Researcher: A tryptophan on a strand, next to a pair of helices, marks this site on a type II toxin-antitoxin system RelE/ParE family toxin from Alcaligenaceae. The binder is an 81-residue minibinder.

Target: MLAVVWTDEALLDVQRLILFQLAHNGAEAVQDTAMGLFNFADGLPFNPRIWRQLKQFDGDVRRGLWSRYEIRYEIDDDTDELRVLRVFAQRENRST

Starting binder: MSREEKIEKIAERLFKFARENPLTSEEAKFFFTLLQNAENEEVLEILEEFIEELEEAGGDSKRRKEVLERKMKEFKEVLKR

A model of the two together, with the target as the first chain:
């Protein structure tokens, strides 16, 4: 089963989203968001290719959707890892 | 140095570690849990030690797991007080 791991960029994305939630919705919303993101990612190895592959990237990179969030992740069968690369809020301005 | 500045520097160390050693979901969850409770000085100390010991363990996943389990136990003890 693929091991779920989080890159520095993905962790920075989560921190940014948590800080936004705290400023606008309070501490309870922050916990719901953080737990939801981690639980969603931890569920991906059960069916890792259920989400469509993003053709613009090298490798097996996919875009999963949970709540109002998008999780970009990579499947690496050589290392047996599912790497979370980025996390975005839907409708946020996505600079590349 | 203010508490907020200290927390920011600790977070930067973790992100630097994660660049070469991506975190497990358990490690990441624990990090954010510690951040949310870092107004407590004992929790802030656990956070500092967690990062320091992860850096010492490096890419050794067995040692990282042992660090996580011990720090989680210490955190639970602080919350009982």
């Amino acid at each position: 089963m693929l091991a779920v791991v989080w890159t520095d960029e993905a962790l920075l994305d989560v921190q940014r989203l948590i800080l936004f939630q705290l400023a606008h919705n309070g501490a309870e919303a922050v916990q719901d968001t953080a737990m939801g993101l981690f639980n969603f990612a931890d569920g991906l190895p059960f069916n890792p290719r259920i989400w469509r592959q993003l053709k613009q990237f090298d490798g097996d990179v996919r875009r999963g959707l949970w709540s109002r969030y998008e999780i970009r992740y990579e499947i690496d069968d050589d290392t047996d890892e599912l790497r979370v690369l980025r996390v975005f809020a839907q409708r946020e301005n996505r600079s590349t | 140095m203010s508490r907020e500045e200290k927390i920011e520097k600790i977070a930067e160390r973790l992100f630097k570690f994660a660049r070469e050693n991506p975190l497990t979901s358990e490690e990441a969850k624990f990090f954010f849990t510690l951040l949310q409770n870092a107004e407590n000085e004992e929790v802030l100390e656990i956070l500092e030690e967690f990062i320091e010991e992860l850096e010492e363990a490096g890419g050794d996943s067995k040692r990282r797991k042992e660090v996580l389990e011990r720090k989680m136990k210490e955190f639970k003890e602080v919350l009982k007080r």

How do they meet?

Modeller: Every structure and binding outcome here is computed, and none is measured. The binder's first two helices and their connecting loop lie against the target's helices and the strand bearing its Trp6. Mutations are always in the binder, and the residues they contact are the target's. Each trial is compared with the reference, the best design so far.

Researcher: Take proline in place of both Thr24, a loop residue grazing Val4 and Trp6, and Glu41, which has no steady contact. Is predicted binding weaker?

Modeller: Yes, far weaker. Pro24 only brushes the strand, and Pro41 gains no contact. Proline may disrupt the binder's third helix at position 41, but either mutation could be responsible.

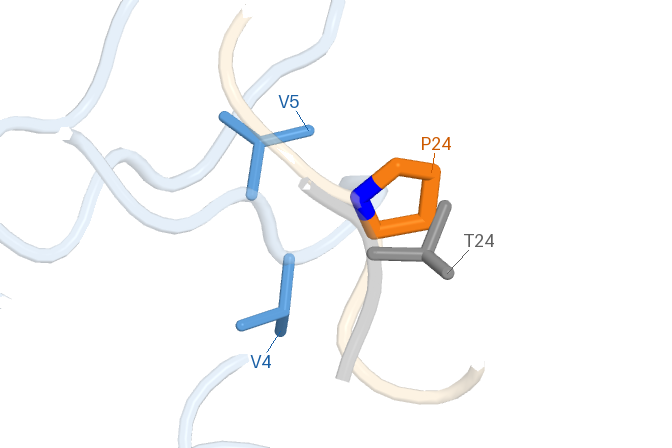
Proline (orange) in place of Thr24 (gray), with target Val4 and Val5 (blue). The close-ups each come from a single predicted structure, whose polar contacts are dashed; the discussion ignores those that don't recur across predictions.

Researcher: Lysine in place of Arg19, which lies against Asp8 and forms a salt bridge with it: what is the prediction?

Modeller: Decline, a large one. The binder cannot be placed reliably. Arginine's broad guanidinium group may hold the carboxylate better than lysine's amine in this design.

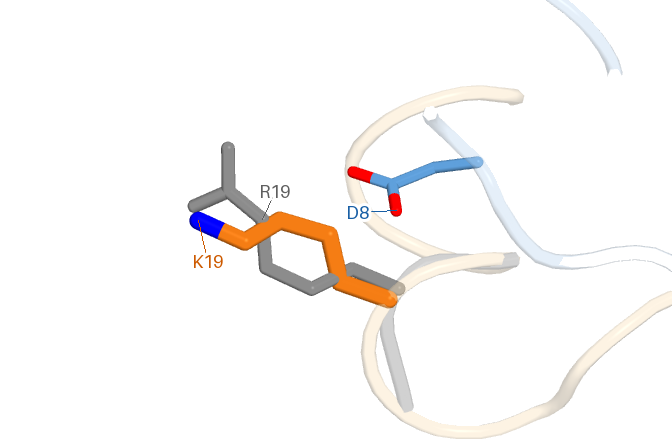
Lysine in place of Arg19, overlaid on the earlier pose, with target Asp8.

Researcher: Try tyrosine in place of Phe15, which touches Leu11, Leu12 and Gln15, plus leucine in place of Ala28, which touches Phe38. Weaker or stronger?

Modeller: Much weaker, the prediction says. The binder sits differently, with Tyr15 against Gln15 and Leu19, and Leu28 against Leu11, Val14, Gln15 and Phe38. Extra bulk at 28 may force the shift, though neither mutation is isolated.

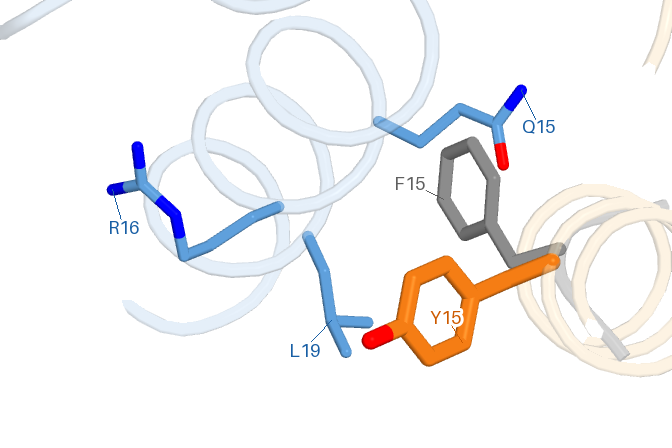
Tyrosine in place of Phe15, with target Gln15, Arg16 and Leu19, the old binder overlaid on the new pose.

Researcher: Does binding suffer with lysine in place of Arg19, Asp8's partner, plus aspartate in place of Glu39, a loop residue off the interface?

Modeller: Yes, predicted binding falls sharply. Lys19 rests against Asp8 without the salt bridge, and Asp39 makes no steady contact. The missing bridge is a plausible cause.

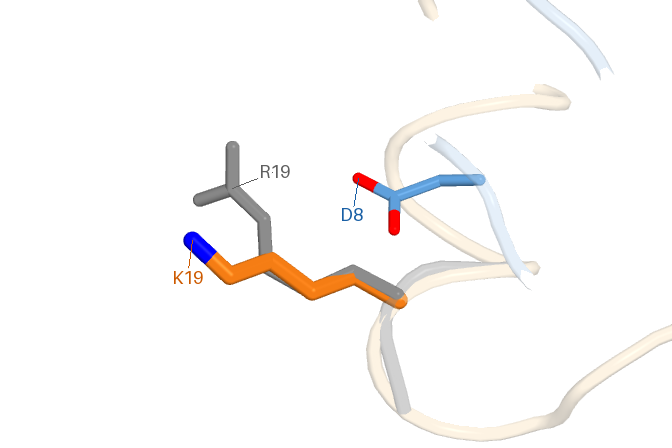
Lysine in place of Arg19, with target Asp8.

Researcher: Give me a verdict on tyrosine in place of Phe15, against Leu11, Leu12 and Gln15, with leucine in place of Gln36, which grazes Val30.

Modeller: Improvement, as modelled, so both mutations enter the reference. Tyr15 keeps those contacts and adds a hydrogen bond to Gln15, while Leu36 settles against Val30. The polar bond, the hydrophobic contact or both could help.

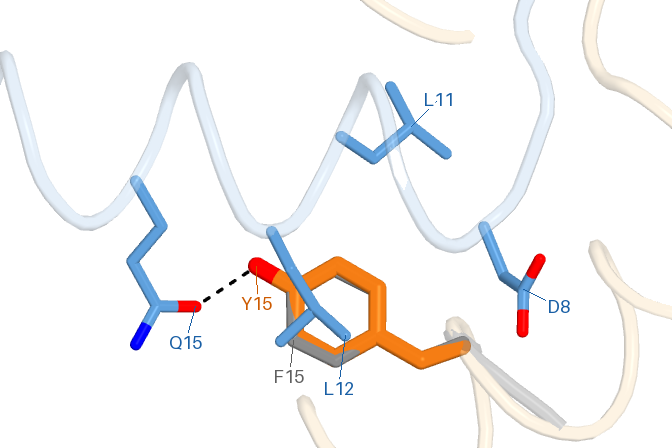
Tyrosine in place of Phe15, with target Asp8, Leu11, Leu12 and Gln15.

Researcher: Would glycine in place of Leu36, now against Val30, bind more weakly or more strongly?

Modeller: Far more weakly, by prediction. Gly36 has no lasting contact. Glycine removes hydrophobic surface and may also loosen the binder's second helix.

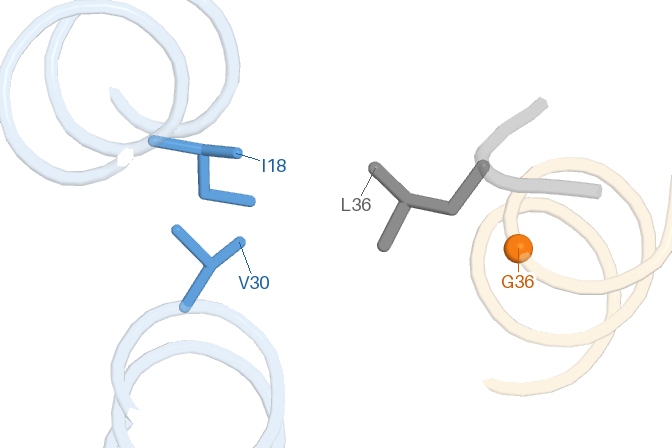
Glycine in place of Leu36, with target Ile18 and Val30.

Researcher: Consider asparagine in place of both Ala18, against Asp8, and Phe32, amid Leu11, Val14, Gln15, Ile18 and Phe38. Does it bind less well?

Modeller: Yes, far less well in the prediction, and no dependable pose emerges. Losing an aromatic ring from that largely hydrophobic patch is probably costly, though Asn18 may contribute.

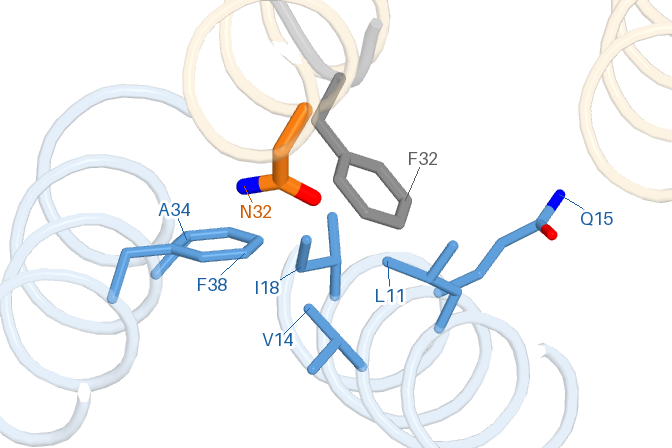
Asparagine in place of Phe32, with target Leu11, Val14, Gln15, Ile18, Ala34 and Phe38.

Researcher: Next is glutamate in place of Lys29, which touches Met35 and Phe38 and pairs with Asp42, plus glutamine in place of Leu36, against Val30. In a word?

Modeller: Decline, predicted to be steep, with the pose uncertain. Glutamate may repel Asp42, and glutamine may weaken the hydrophobic contact, but their effects cannot be separated.

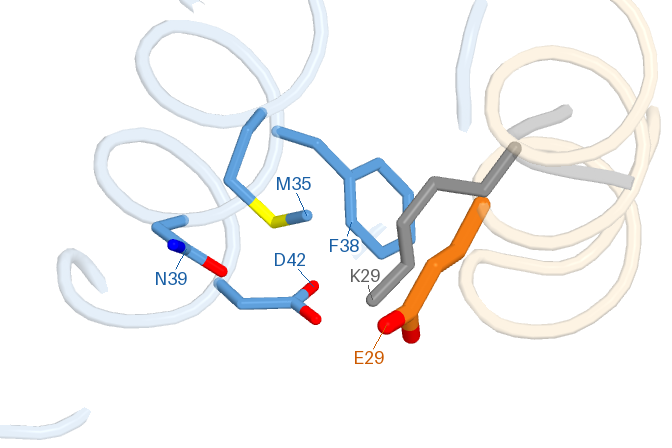
Glutamate in place of Lys29, with target Met35, Phe38, Asn39 and Asp42.

Researcher: Is binding weaker or stronger with leucine in place of Ser25, which hydrogen-bonds to Trp6 and Asp42?

Modeller: Probably neither; the predictions are roughly equal, so serine stays. In an altered pose, Leu25 lies against Trp6 and Phe38. Hydrophobic contact may make up for the lost hydrogen bonds.

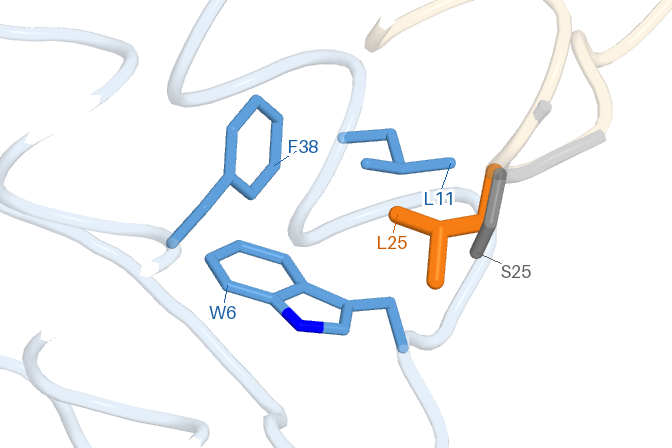
Leucine in place of Ser25, with target Trp6, Leu11 and Phe38, the old binder overlaid on the new pose.

Researcher: Does isoleucine in place of Ala11, which just reaches Gln15 from the first helix, weaken binding?

Modeller: No, it is expected to bind about as well, and the reference stands. Ile11 meets Gln15 more fully, but a nonpolar contact with this polar residue seems to add little.

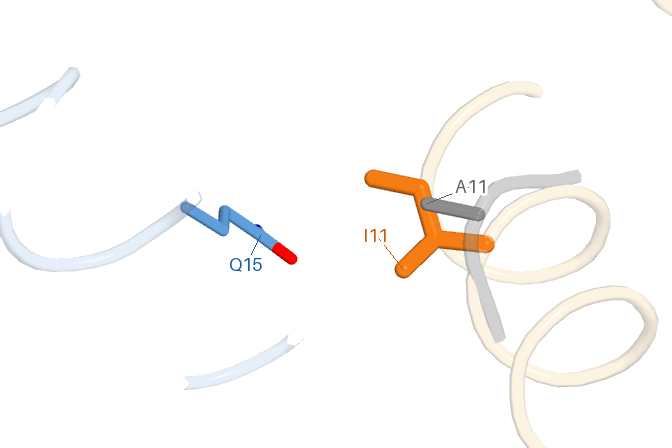
Isoleucine in place of Ala11, with target Gln15.

Researcher: Sum up serine in place of Pro22, a loop residue against Val5, with isoleucine in place of Ala28, against Phe38.

Modeller: A large predicted decline, with no trustworthy pose. Serine may slacken the loop, or isoleucine may crowd Phe38. Both trials enlarging Ala28 fare poorly, but each carries another mutation.

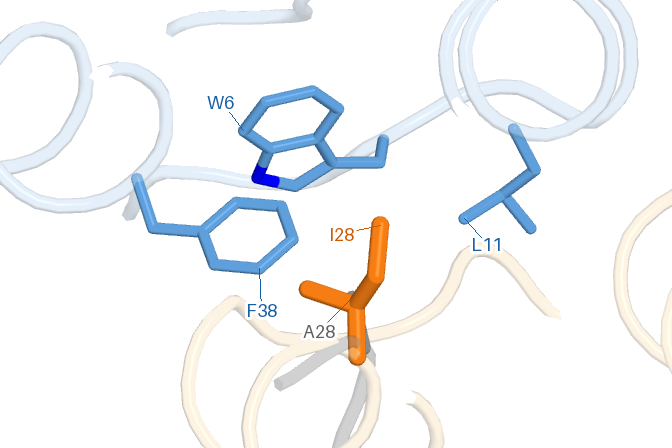
Isoleucine in place of Ala28, with target Trp6, Leu11 and Phe38.

Researcher: Now tryptophan in place of Leu23, which touches Leu11 and shares a backbone hydrogen bond with Trp6. Weaker or stronger?

Modeller: Much weaker, as computed. Trp23 keeps both interactions, and the binder's Lys29 even gains a hydrogen bond to Asn39, so the contacts don't explain the loss.

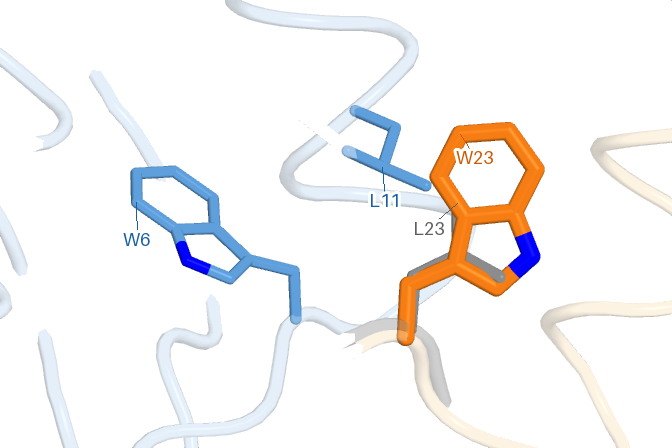
Tryptophan in place of Leu23, with target Trp6 and Leu11.

Researcher: Does the binder do less well with tyrosine in place of Leu35, a second-helix residue without steady target contact?

Modeller: No, it is predicted to bind better, and Tyr35 joins the reference. It lies against Gln15, while the binder's Lys29 loses touch with target Met35. The longer aromatic side chain probably reaches surface that leucine cannot.

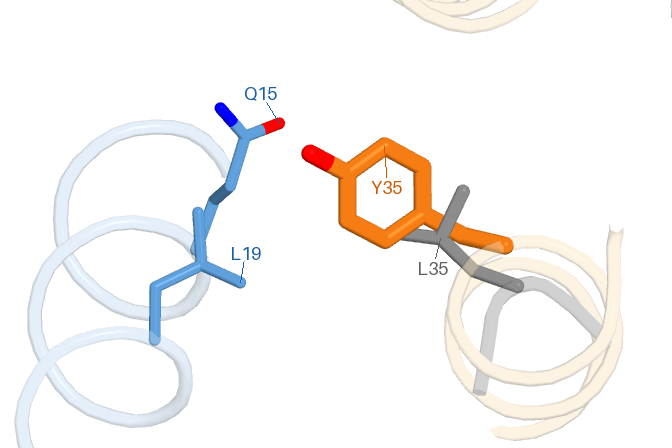
Tyrosine in place of Leu35, with target Gln15 and Leu19.

Researcher: What word describes glycine in place of Ala18, which sits against Asp8?

Modeller: Decline, and a large one in the prediction. Gly18 hardly reaches Asp8, and the binder's Leu36 loses Ile18, its partner in this reference. New contacts from the binder's Lys29 and Tyr35 don't compensate. Alanine's methyl probably fills a small space and steadies the first helix.

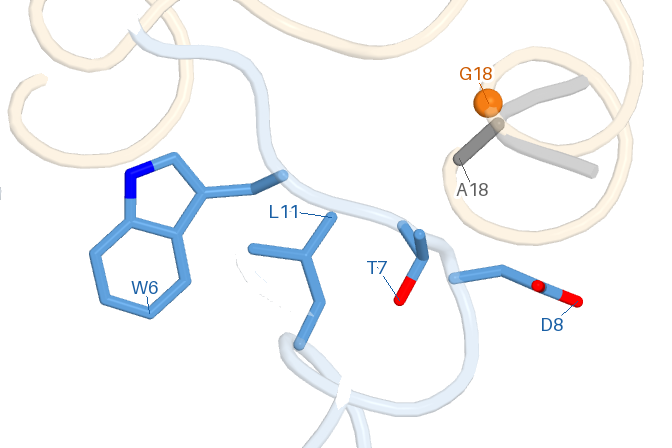
Glycine in place of Ala18, with target Trp6, Thr7, Asp8 and Leu11.

Researcher: Would threonine in place of Ser25, hydrogen-bonded to Trp6 and Asp42, weaken or strengthen binding?

Modeller: Probably neither; modelled binding is similar, and serine stays. Thr25 keeps both bonds and leans on Phe38 and Asp42, while the binder's Ala28 gains contact with Trp6. The shared hydroxyl presumably does the same job.

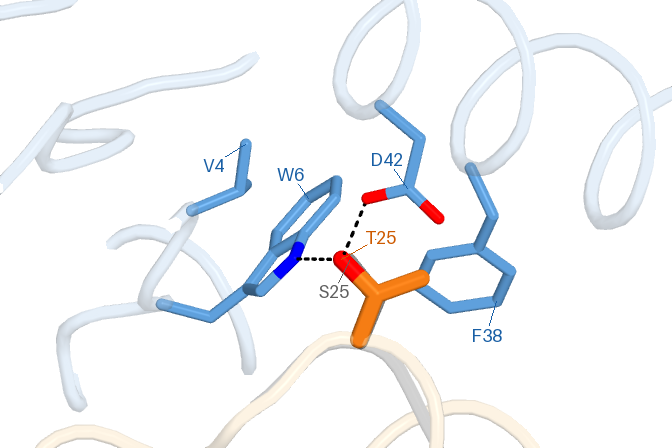
Threonine in place of Ser25, with target Val4, Trp6, Phe38 and Asp42.

Researcher: Take isoleucine in place of Lys29, now touching only Phe38, and phenylalanine in place of Leu36, against Ile18. Does binding drop?

Modeller: No, it is predicted to hold about level, and neither is kept. Ile29 touches Met35 and Phe38, and Phe36 touches Ile18 and Leu19. Both apparently suit these nonpolar surfaces, though opposing effects could cancel.

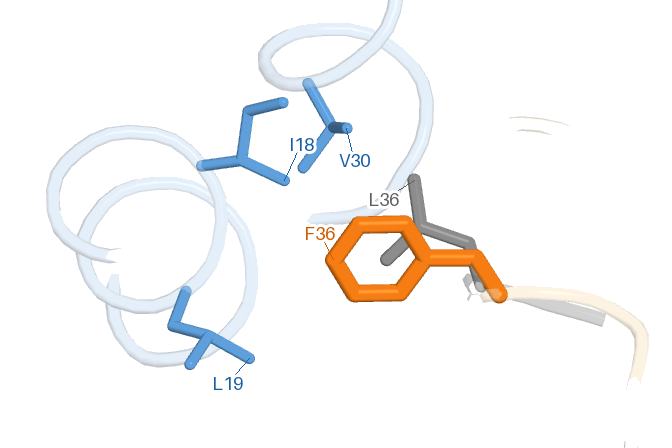
Phenylalanine in place of Leu36, with target Ile18, Leu19 and Val30.

Researcher: What is the effect of aspartate in place of Glu20, off the interface, with arginine in place of Lys29, against Phe38?

Modeller: None, or nearly so, by prediction, and the reference stands. Asp20 makes no steady contact. Arg29 touches Phe38, hydrogen-bonds to its backbone and to Asn39, and forms a salt bridge with Asp42; the binder's Ala28 also meets Trp6. The polar bonds may only repay the cost of shedding water.

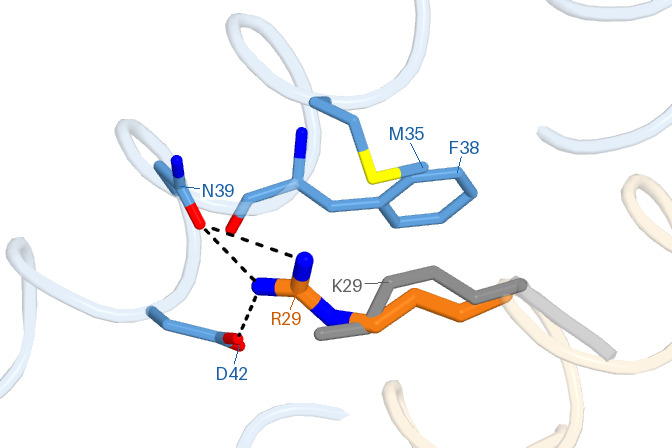
Arginine in place of Lys29, with target Met35, Phe38, Asn39 and Asp42.

Researcher: Try glutamine in place of Glu8, which grazes Gln15, with threonine in place of Ser25, bonded to Trp6 and Asp42. Weaker or stronger?

Modeller: Far weaker, as modelled. Gln8 brushes Leu19, Thr25 loses both bonds and merely skims Trp6 and Phe38, and the binder's Leu36 leaves Ile18. Since threonine alone is tolerated, Gln8 or the combination is probably responsible.

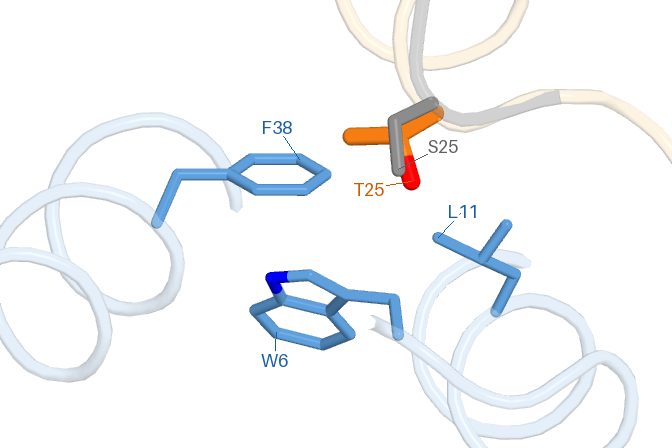
Threonine in place of Ser25, with target Trp6, Leu11 and Phe38, the old binder overlaid on the new pose.

Researcher: Does binding weaken with lysine in place of Arg19, salt-bridged to Asp8, plus alanine in place of Glu26, which has no steady contact?

Modeller: No, predicted binding is about the same, and neither is adopted. Lys19 touches Asp8 without the bridge, and Ala26 stays off the target. Given lysine's earlier losses, the bridge's value seems to depend on context: the improved interface, or Ala26, may compensate.

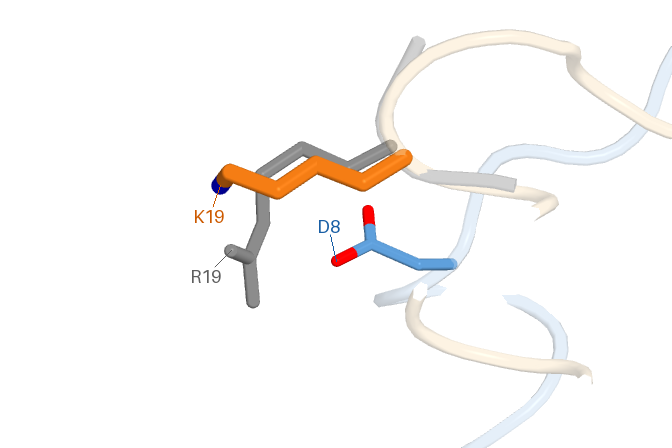
Lysine in place of Arg19, beside target Asp8.

Researcher: Which design comes out best overall?

Modeller: The one with tyrosine in place of Phe15, tyrosine in place of Leu35 and leucine in place of Gln36. It is predicted to bind far better than the start, with a confidently modelled interface.

Final binder: MSREEKIEKIAERLYKFARENPLTSEEAKFFFTLYLNAENEEVLEILEEFIEELEEAGGDSKRRKEVLERKMKEFKEVLKR

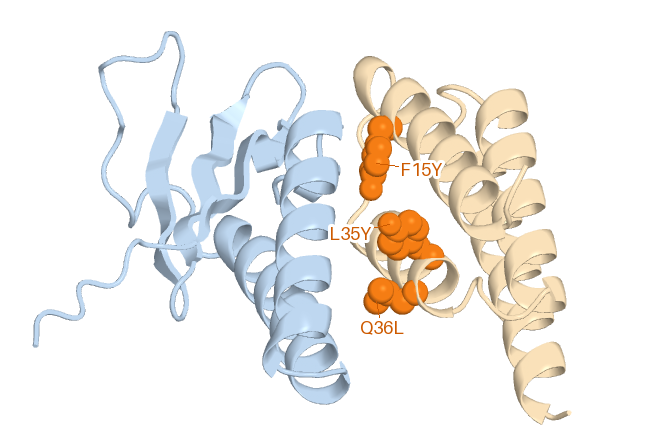
The final complex, with the target pale blue, the binder pale orange and side chains differing from the start as orange spheres.

Researcher: What does this target want from a binder?

Modeller: The predictions favor hydrophobic cover for its helices: binder Phe32 amid target Leu11, Val14, Ile18 and Phe38, and a sizeable nonpolar residue at binder position 36, near target Ile18 and Val30. Binder Tyr15 and Tyr35 add aromatic contact with target Gln15.

Along the target's strand, they favor keeping binder Pro22 against Val5 and binder Leu23 backbone-bonded to Trp6. Facing target Asp8, binder Ala18 and Arg19 are the safest choices. Binder position 25 accepts serine, threonine or leucine, and position 29 accepts lysine, arginine or isoleucine in the combinations tried.

They argue against glycine at binder positions 18 or 36 and tryptophan at 23. Paired mutations also cast doubt on bulk at 28, negative charge at 29, a small polar residue at 32, glutamine at 8 and added prolines. Extra contacts alone do not ensure better predicted binding.